# Fitting a nanobody to the helical face of an Hpt domain

How does a binder cover a surface that is greasy in one place and charged right beside it? The target, an Hpt domain-containing protein from an uncultured Tateyamaria species, presents helices on which hydrophobic side chains lie next to acidic and small polar ones. A partner has to bury the former without stripping water from the latter and offering nothing in return.

Target sequence: MTQDLIDTATYTELCDAMGADFVAELVNTFLEDAPNMIAALKLGASNGDVDAYRRAAHSIKSNAEVFGAAPLAKQAREMELTGLPVANPPIPTLEAIYADTVRCLRALRDA

Starting nanobody: QVQLQESGGGLVQAGGSLRLSCAGSGRTISNSFRAWFRQAPGKEREFVSSISRNGRRIVYRDSVKGRFTIARDNAANAVYLQMNSLKPEDTAVYYCAAFDTIDAQFYWGQGTQVTVSS

Predicted starting complex, target first:
Amino acid sequence: MTQDLIDTATYTELCDAMGADFVAELVNTFLEDAPNMIAALKLGASNGDVDAYRRAAHSIKSNAEVFGAAPLAKQAREMELTGLPVANPPIPTLEAIYADTVRCLRALRDA
Amino acid sequence: QVQLQESGGGLVQAGGSLRLSCAGSGRTISNSFRAWFRQAPGKEREFVSSISRNGRRIVYRDSVKGRFTIARDNAANAVYLQMNSLKPEDTAVYYCAAFDTIDAQFYWGQGTQVTVSS
Repeated sequence: MTQDLIDTATYTELCDAMGADFVAELVNTFLEDAPNMIAALKLGASNGDVDAYRRAAHSIKSNAEVFGAAPLAKQAREMELTGLPVANPPIPTLEAIYADTVRCLRALRDA
Repeated sequence: QVQLQESGGGLVQAGGSLRLSCAGSGRTISNSFRAWFRQAPGKEREFVSSISRNGRRIVYRDSVKGRFTIARDNAANAVYLQMNSLKPEDTAVYYCAAFDTIDAQFYWGQGTQVTVSS
């Protein structure tokens, strides 16, 4: 599970470069903000606000990349690049990947 | 656009104290996670302390715990590091940093030299 959701080499390199205590606080900061990013994504979709949708997708992608969260980054990147679709934005897919990613990030932070 | 500027470094005898300040400017910095790092000559940059946006979560590296205190003043867009009981091994350039989740960007200051003489 963790190796499928997080590139642990990327995460370990971040810890080696910045210190594990600092990276744990980066994870905490992301976990505090990510629900707001997802809410902004949903609100953008609900309002037909293409720019807000893309900015929220960009934020999720960029943060996922910091931690090596490749599946989350990939899904968010696709949403950023394709923009808001006419129907059925893939937010449930993103949320499912995010939920699994959170568990893996917590495990790495706490190890 | 986003700028961090450290001040308050200098030369001090072992056992002495210094207070570092980090002034920030730019829209995103006032609501960011803030940290202090340091780099001694020939060594890797290392984490010293961090403070969350609301100030409720504070972390120190073990070697400075009990001697250093981080604080933030969000109205002044500033972060401080009070350094007491300084030791020669604290000699380094001290950098303040900010992290913003909007674009997952790290922002760094120019650094301020702290030199602790034995």

Residues are numbered sequentially along each chain, without an antibody numbering scheme. The structures and binding outcomes here are all computed predictions, and none has been measured.

At the start, the nanobody's framework and CDR loops surround target Met18, Phe22 and Leu26, while CDR2 faces the target's acidic Glu25, Glu32 and Asp33. Each variant mutates the incumbent, the best nanobody so far, and is compared with it.

## R53K/F99L

Q: Suppose R53K/F99L is introduced. What happens to predicted binding?

A: It decreases. In CDR2, Arg53 forms salt bridges with target Glu32 and Asp33, whereas lysine reaches only Asp33. In CDR3, Phe99 rests against target Leu26, which the smaller leucine only grazes. This variant alone cannot assign the blame, and the starting design stays.

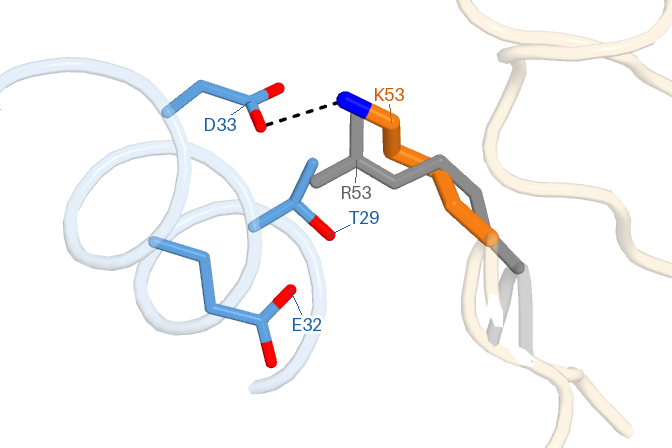
R53K beside target Thr29, Glu32 and Asp33, with the old side chain gray, the new one orange and target residues blue. Only one of the repeated predictions is pictured each time, with dashes for its possible hydrogen bonds; a bond that most other predictions lack is treated as absent in the text.

## R53K

Q: Does R53K alone retain, exceed or fall short of the incumbent's predicted binding?

A: It exceeds it, and R53K is carried forward. Lys53 keeps its positive charge and the bridge to target Asp33 but gives up Glu32, so the contacts do not explain the gain. The comparison does implicate F99L in the previous loss, probably through poorer packing on target Leu26.

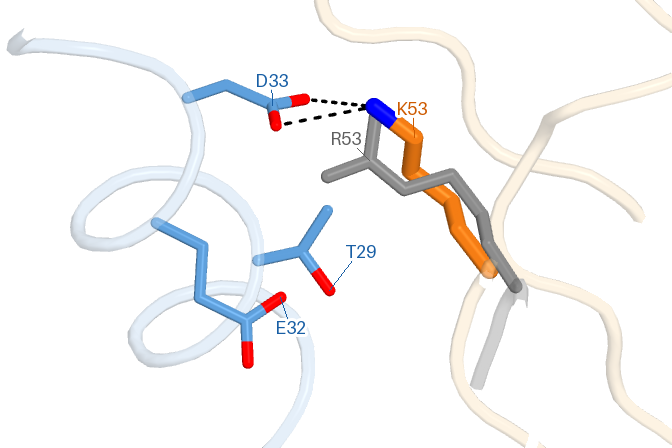
R53K with target Thr29, Glu32 and Asp33.

## R57L/F99M

Q: Could R57L/F99M cost the binder some of its grip?

A: Yes, the modelled grip loosens greatly. Arg57 in CDR2 pairs with target Glu25 and Glu32 and lies against Asn28, while uncharged leucine merely brushes them. Met99 preserves contact with target Leu26, though binder Thr101 stops packing against target Asp33. The missing charge is a likely cause, but the mutations are not separated.

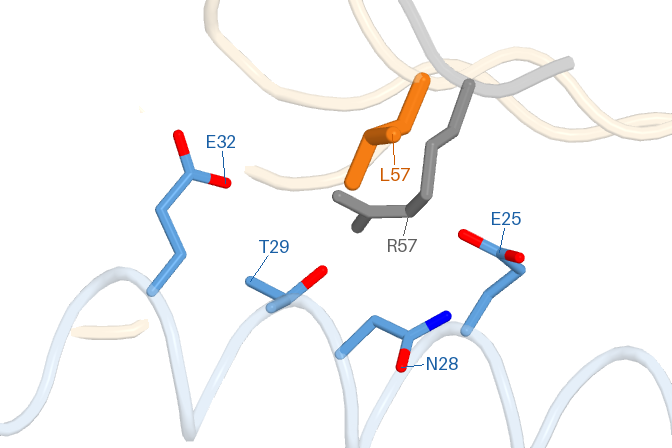
R57L with target Glu25, Asn28, Thr29 and Glu32.

## I102A/A104G

Q: Would I102A/A104G count as affinity maturation?

A: Yes, predicted affinity rises, and both CDR3 mutations join the incumbent. Ala102 keeps isoleucine's backbone hydrogen bond to target Ser59. Ala104 sits against target Ser62 and Asn63, whereas glycine only skims these and Val66.

Elsewhere, binder Phe99 gains target Val66 and binder Thr101 gains target Met37, while binder Phe47 leaves target Asp21. Trimming the loop may let it settle closer, though neither mutation can be credited alone.

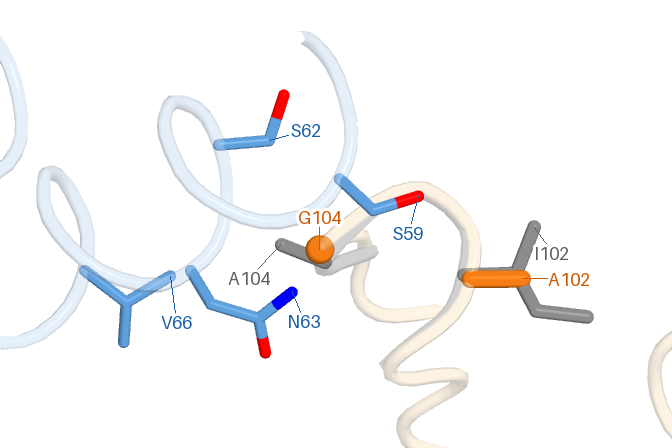
I102A/A104G with target Ser59, Ser62, Asn63 and Val66.

## F106Y

Q: If F106Y is introduced, how does predicted binding respond?

A: It decreases. Phe106 in CDR3 nestles among target Met18, Phe22, Leu26 and Val66, and tyrosine keeps only Met18. Binder Phe47 regains target Asp21, but that does not compensate. The added hydroxyl probably suits this hydrophobic patch poorly, so phenylalanine stays.

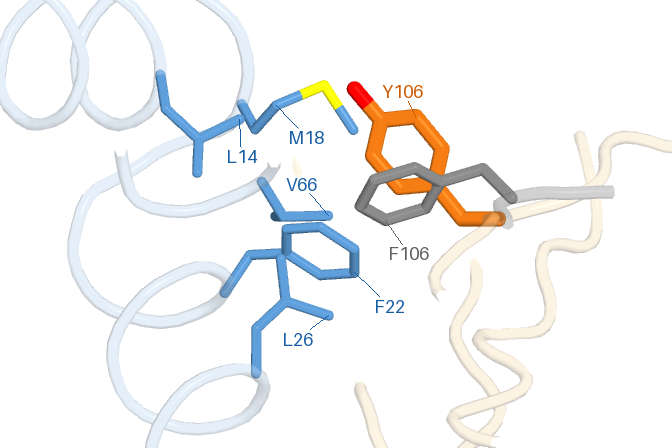
F106Y with target Leu14, Met18, Phe22, Leu26 and Val66.

## R57L/G104N

Q: Does R57L/G104N retain, exceed or fall short of the incumbent's predicted binding?

A: It falls far short. In the incumbent, Arg57 bridges to target Glu25 and Gly104 lies near target Ser62, Asn63 and Val66. The variant yields no reliable bound structure, so its contacts cannot be read. Lost charge, added bulk or both could be responsible.

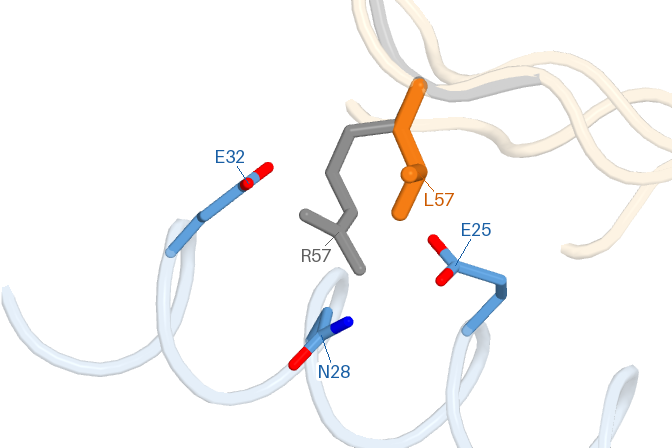
R57L near target Glu25, Asn28 and Glu32, with the variant superimposed on the earlier design's pose.

## T101A

Q: Might T101A weaken the binder's hold?

A: Yes, the predicted hold weakens. Thr101 in CDR3 hydrogen-bonds to target Asp33 and packs against it and Met37. Alanine still touches Asp33 and keeps the backbone bond to target Asn63, which binder Phe99 now also contacts. However, it loses the Asp33 hydrogen bond and the Met37 contact, suggesting that threonine's hydroxyl and methyl are both useful.

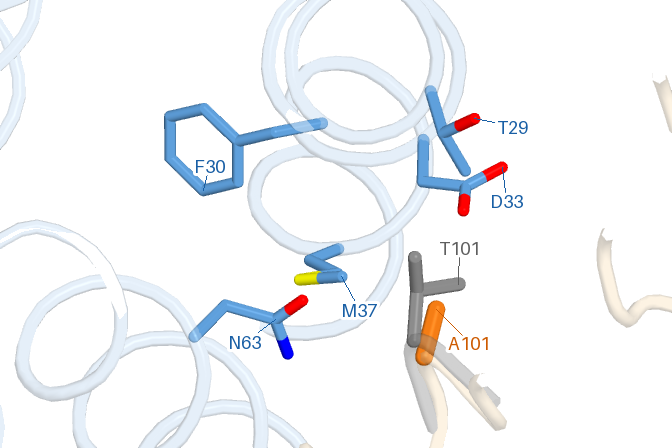
T101A with target Thr29, Phe30, Asp33, Met37 and Asn63.

## R57F

Q: Is R57F an affinity-maturing mutation?

A: No, it severely erodes predicted affinity. Arginine's salt bridge to target Glu25 and its packing on Asn28 give way to a glancing contact with Glu25. With position 57 now changed alone, the inference is that a hydrophobic ring cannot replace a cation beside these carboxylates.

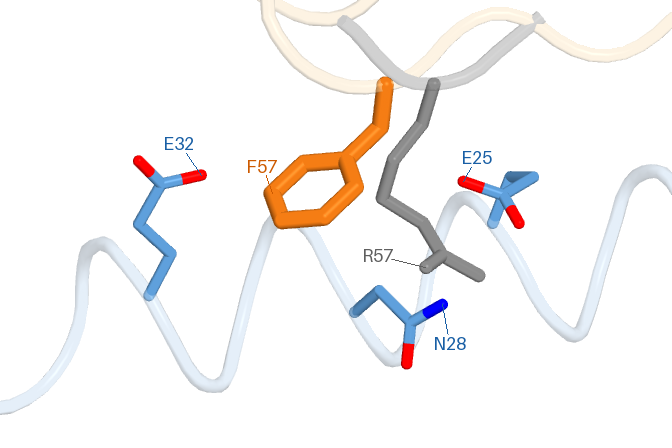
R57F with target Glu25, Asn28 and Glu32.

## A35W

Q: Suppose A35W is made. What becomes of predicted binding?

A: It drops sharply. Ala35 in CDR1 touches target Phe22, and tryptophan reaches Met18 as well. Yet binder Phe37 loses both of those target residues, and binder Phe106 loses Met18. The large indole appears to displace neighbours that already cover the patch.

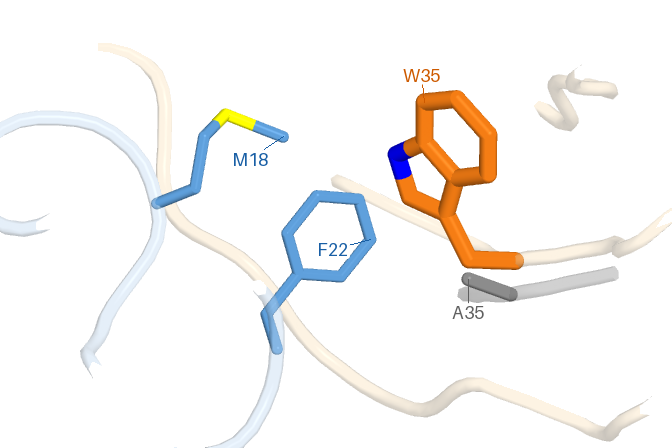
A35W with target Met18 and Phe22.

## F33W

Q: Does F33W match, exceed or fall short of the incumbent in predicted binding?

A: It falls short. Like phenylalanine, tryptophan at this CDR1 position contacts target Phe22, Glu25, Leu26 and Thr29. It adds a hydrogen bond to Thr29, as does binder Arg57, and binder Ser50 gains target Phe22.

Meanwhile, binder Lys53 loses its bridge to target Asp33, binder Thr101 stops packing there, and binder Val59 leaves target Glu25. The bigger ring seems to unsettle more than it adds.

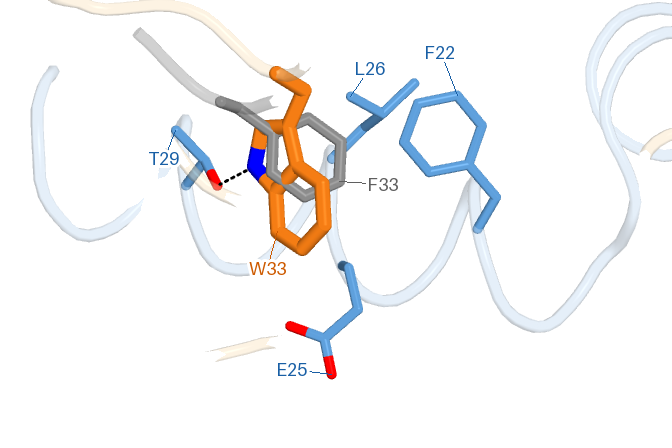
F33W with target Phe22, Glu25, Leu26 and Thr29.

## F99Y

Q: Could F99Y cost the binder some grip?

A: No, the predicted grip stays about as before. Tyrosine preserves the ring's packing on target Leu26 and Val66 and adds a hydrogen bond to Asn63. That bond may only repay the cost of taking the hydroxyl out of water. The incumbent keeps Phe99.

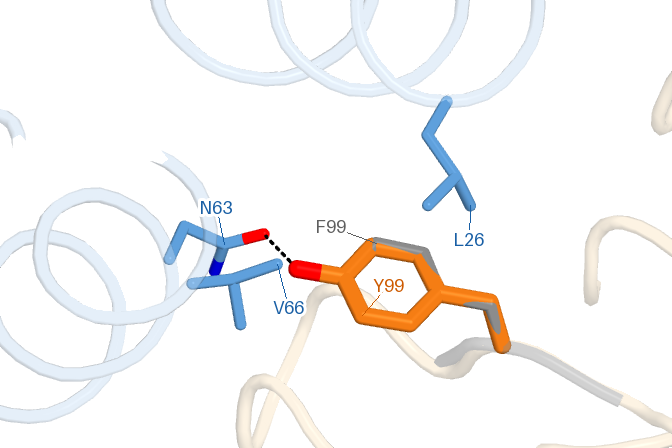
F99Y with target Leu26, Asn63 and Val66.

## F99I/G104N

Q: Would F99I/G104N be considered affinity-maturing?

A: No, predicted affinity erodes heavily, and no dependable pose emerges. Isoleucine replaces the ring lying on target Leu26 and Val66, while asparagine adds bulk near Ser62 and Asn63. Both G104N variants lack a trustworthy pose, which casts suspicion on asparagine without isolating it.

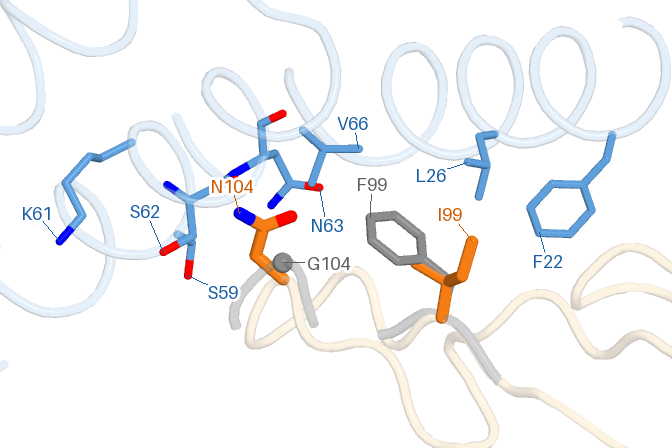
F99I/G104N, overlaid on the earlier design's pose, with target residues including Leu26, Ser62, Asn63 and Val66.

## R57Y/T101Y

Q: With R57Y/T101Y introduced, what happens to predicted binding?

A: It decreases greatly. Tyr57 lies against target Glu32 but cannot supply arginine's salt bridge to Glu25. Tyr101 contacts target Thr29, Phe30 and Met37 and keeps the backbone bond to Asn63, which binder Phe99 now touches, but it abandons Asp33. Each mutation removes a polar link to an acid, so either could contribute.

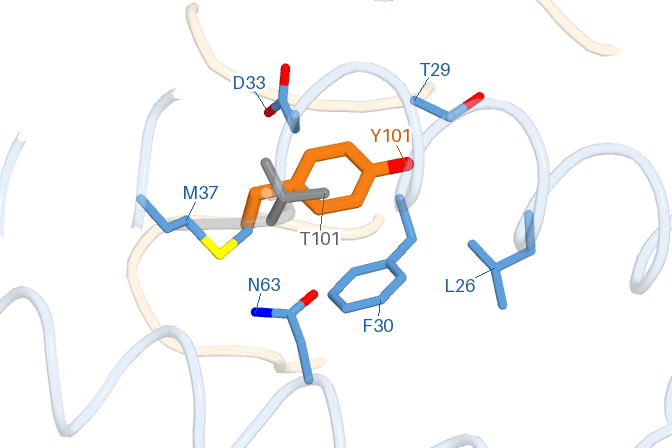
T101Y with target Leu26, Thr29, Phe30, Asp33, Met37 and Asn63.

## R57G

Q: Does R57G retain, exceed or fall short of the incumbent's predicted binding?

A: It falls short by a wide margin. Glycine makes no lasting contact where arginine engages target Glu25 and Asn28. Since removing the side chain hurts too, crowding is an unlikely common explanation for the losses at position 57. The absence of a long, positively charged side chain fits them all.

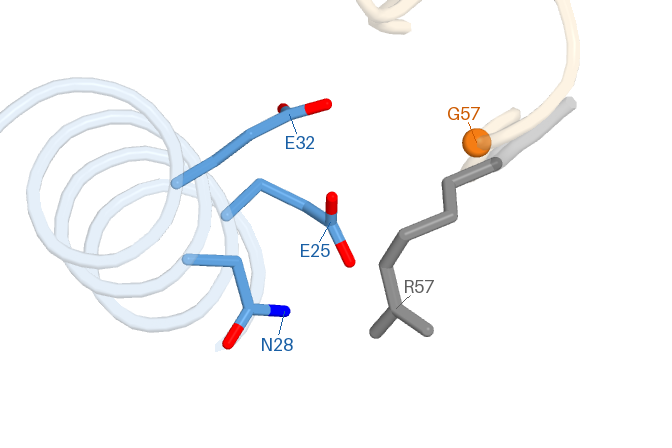
R57G with target Glu25, Asn28 and Glu32.

## K53Q/F99L

Q: Could K53Q/F99L loosen the binder's grip?

A: Yes, the modelled grip loosens drastically. Neutral Gln53 forfeits the salt bridge, only grazing target Thr29 and Asp33. Leu99 keeps target Leu26 but loses Val66, and binder Thr101 lets go of target Asp33 and Met37. F99L is already implicated as harmful, so the lost charge's share is uncertain.

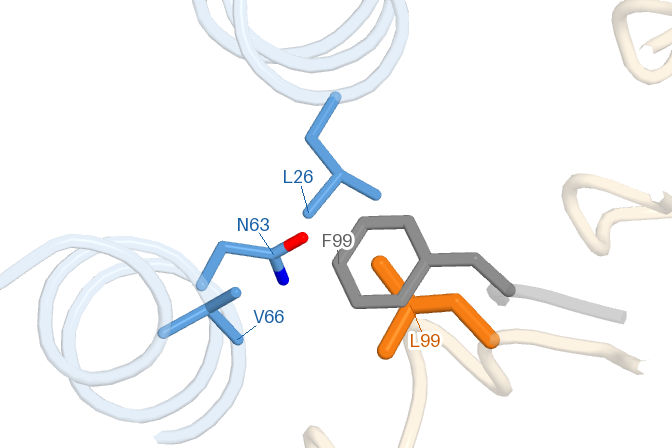
F99L with target Leu26, Asn63 and Val66.

## G104Q

Q: Does G104Q qualify as affinity maturation?

A: No, predicted affinity falls steeply, and the variant cannot be placed on the target with confidence. This mutation alone is therefore enough to upset the model. Glycine may give CDR3 the clearance or backbone flexibility it needs beside target Ser62, Asn63 and Val66.

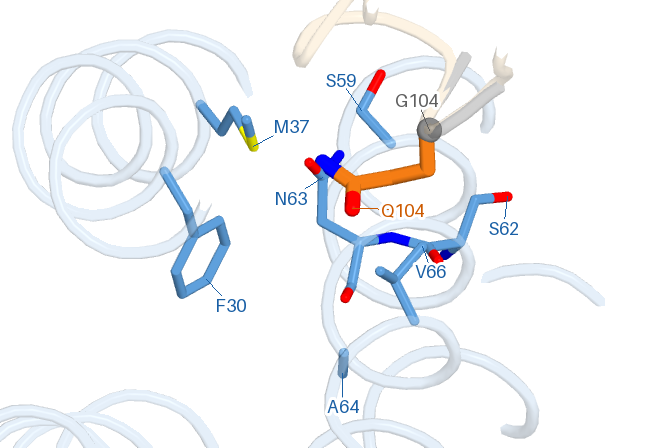
G104Q, superimposed on the earlier design's pose, with target residues including Ser59, Ser62, Asn63 and Val66.

## F33L

Q: Suppose F33L is introduced. How does predicted binding change?

A: It increases, and F33L enters the incumbent. Leucine keeps phenylalanine's contacts with target Phe22, Glu25, Leu26 and Thr29, and binder Ser50 comes to rest on Phe22. Tryptophan also brings that Ser50 contact, but disrupts others. Leucine's advantage is plausibly that it fills the space without disturbing its neighbours.

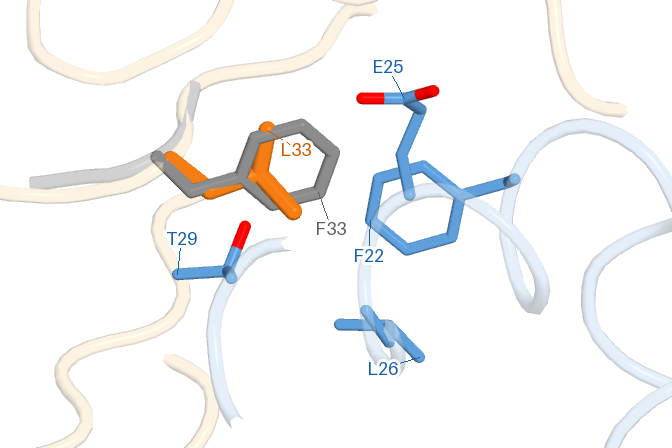
F33L with target Phe22, Glu25, Leu26 and Thr29.

## S50I

Q: Does S50I retain, exceed or fall short of the incumbent's predicted binding?

A: It falls short. Ser50 in CDR2 touches target Phe22, and isoleucine keeps that contact while adding Glu25. The contacts give no clear reason for the loss, although a hydrophobic group against a carboxylate may be unfavorable.

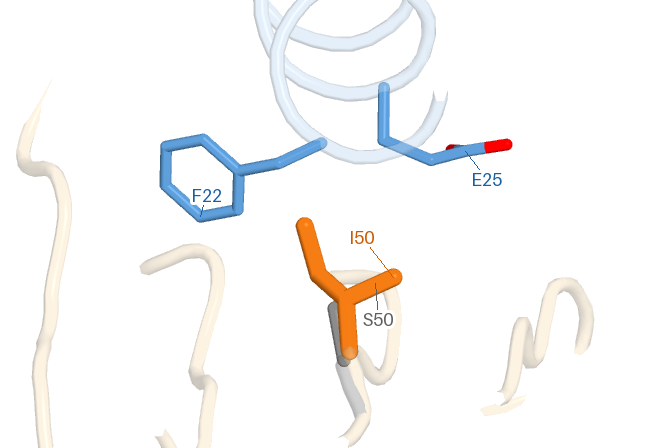
S50I with target Phe22 and Glu25.

## A35F/G104Q

Q: Could A35F/G104Q cost the binder part of its hold?

A: Yes, the predicted hold weakens greatly. Phe35 touches target Phe22 as alanine does, and Gln104 presses on target Ser62 and Asn63, which glycine only skims. Binder Phe47 gains target Asp21, but binder Leu33 and Ser50 lose target Phe22, and binder Phe99 loses target Val66. Crowding is plausible at both sites, although G104Q is damaging by itself, leaving A35F's share unknown.

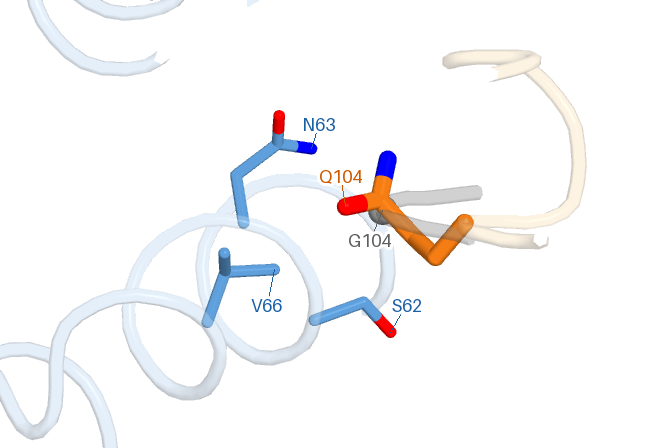
G104Q with target Ser62, Asn63 and Val66.

## What this target wants from a binder

The best design carries F33L/R53K/I102A/A104G. Its modelled interface is confident, and it is predicted to bind far better than the starting nanobody.

Final sequence: QVQLQESGGGLVQAGGSLRLSCAGSGRTISNSLRAWFRQAPGKEREFVSSISKNGRRIVYRDSVKGRFTIARDNAANAVYLQMNSLKPEDTAVYYCAAFDTADGQFYWGQGTQVTVSS

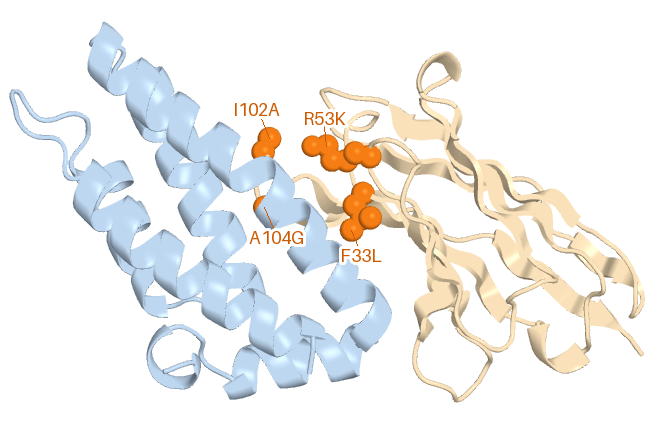
The final complex, with the target pale blue, the binder pale orange and side chains that differ from the start as orange spheres.

Over the target's hydrophobic Met18, Phe22, Leu26 and Val66, the predictions favor closely fitted nonpolar side chains. That means leucine at binder position 33, phenylalanine at 106, and phenylalanine or tyrosine at 99. Framework Phe37, Phe47 and Trp108 complete the cover, though they are untested here.

Along the acidic edge, the predictions favor charged and polar partners. Binder Arg57 pairs with target Glu25 and Glu32, and every replacement tried belongs to a much poorer variant. Binder Lys53 and Thr101 serve target Asp33 with a salt bridge and a hydrogen bond.

Elsewhere they favor small residues: Ala35 and Ser50 beside target Phe22, and Ala102 with Gly104 where CDR3 passes target Ser59, Ser62 and Asn63. They argue against removing the charge at binder position 57, shrinking 99 to leucine, adding a hydroxyl at 106, or adding bulk at 33, 35, 50 or 104. On this surface, a new contact often comes at the expense of those its neighbours already make.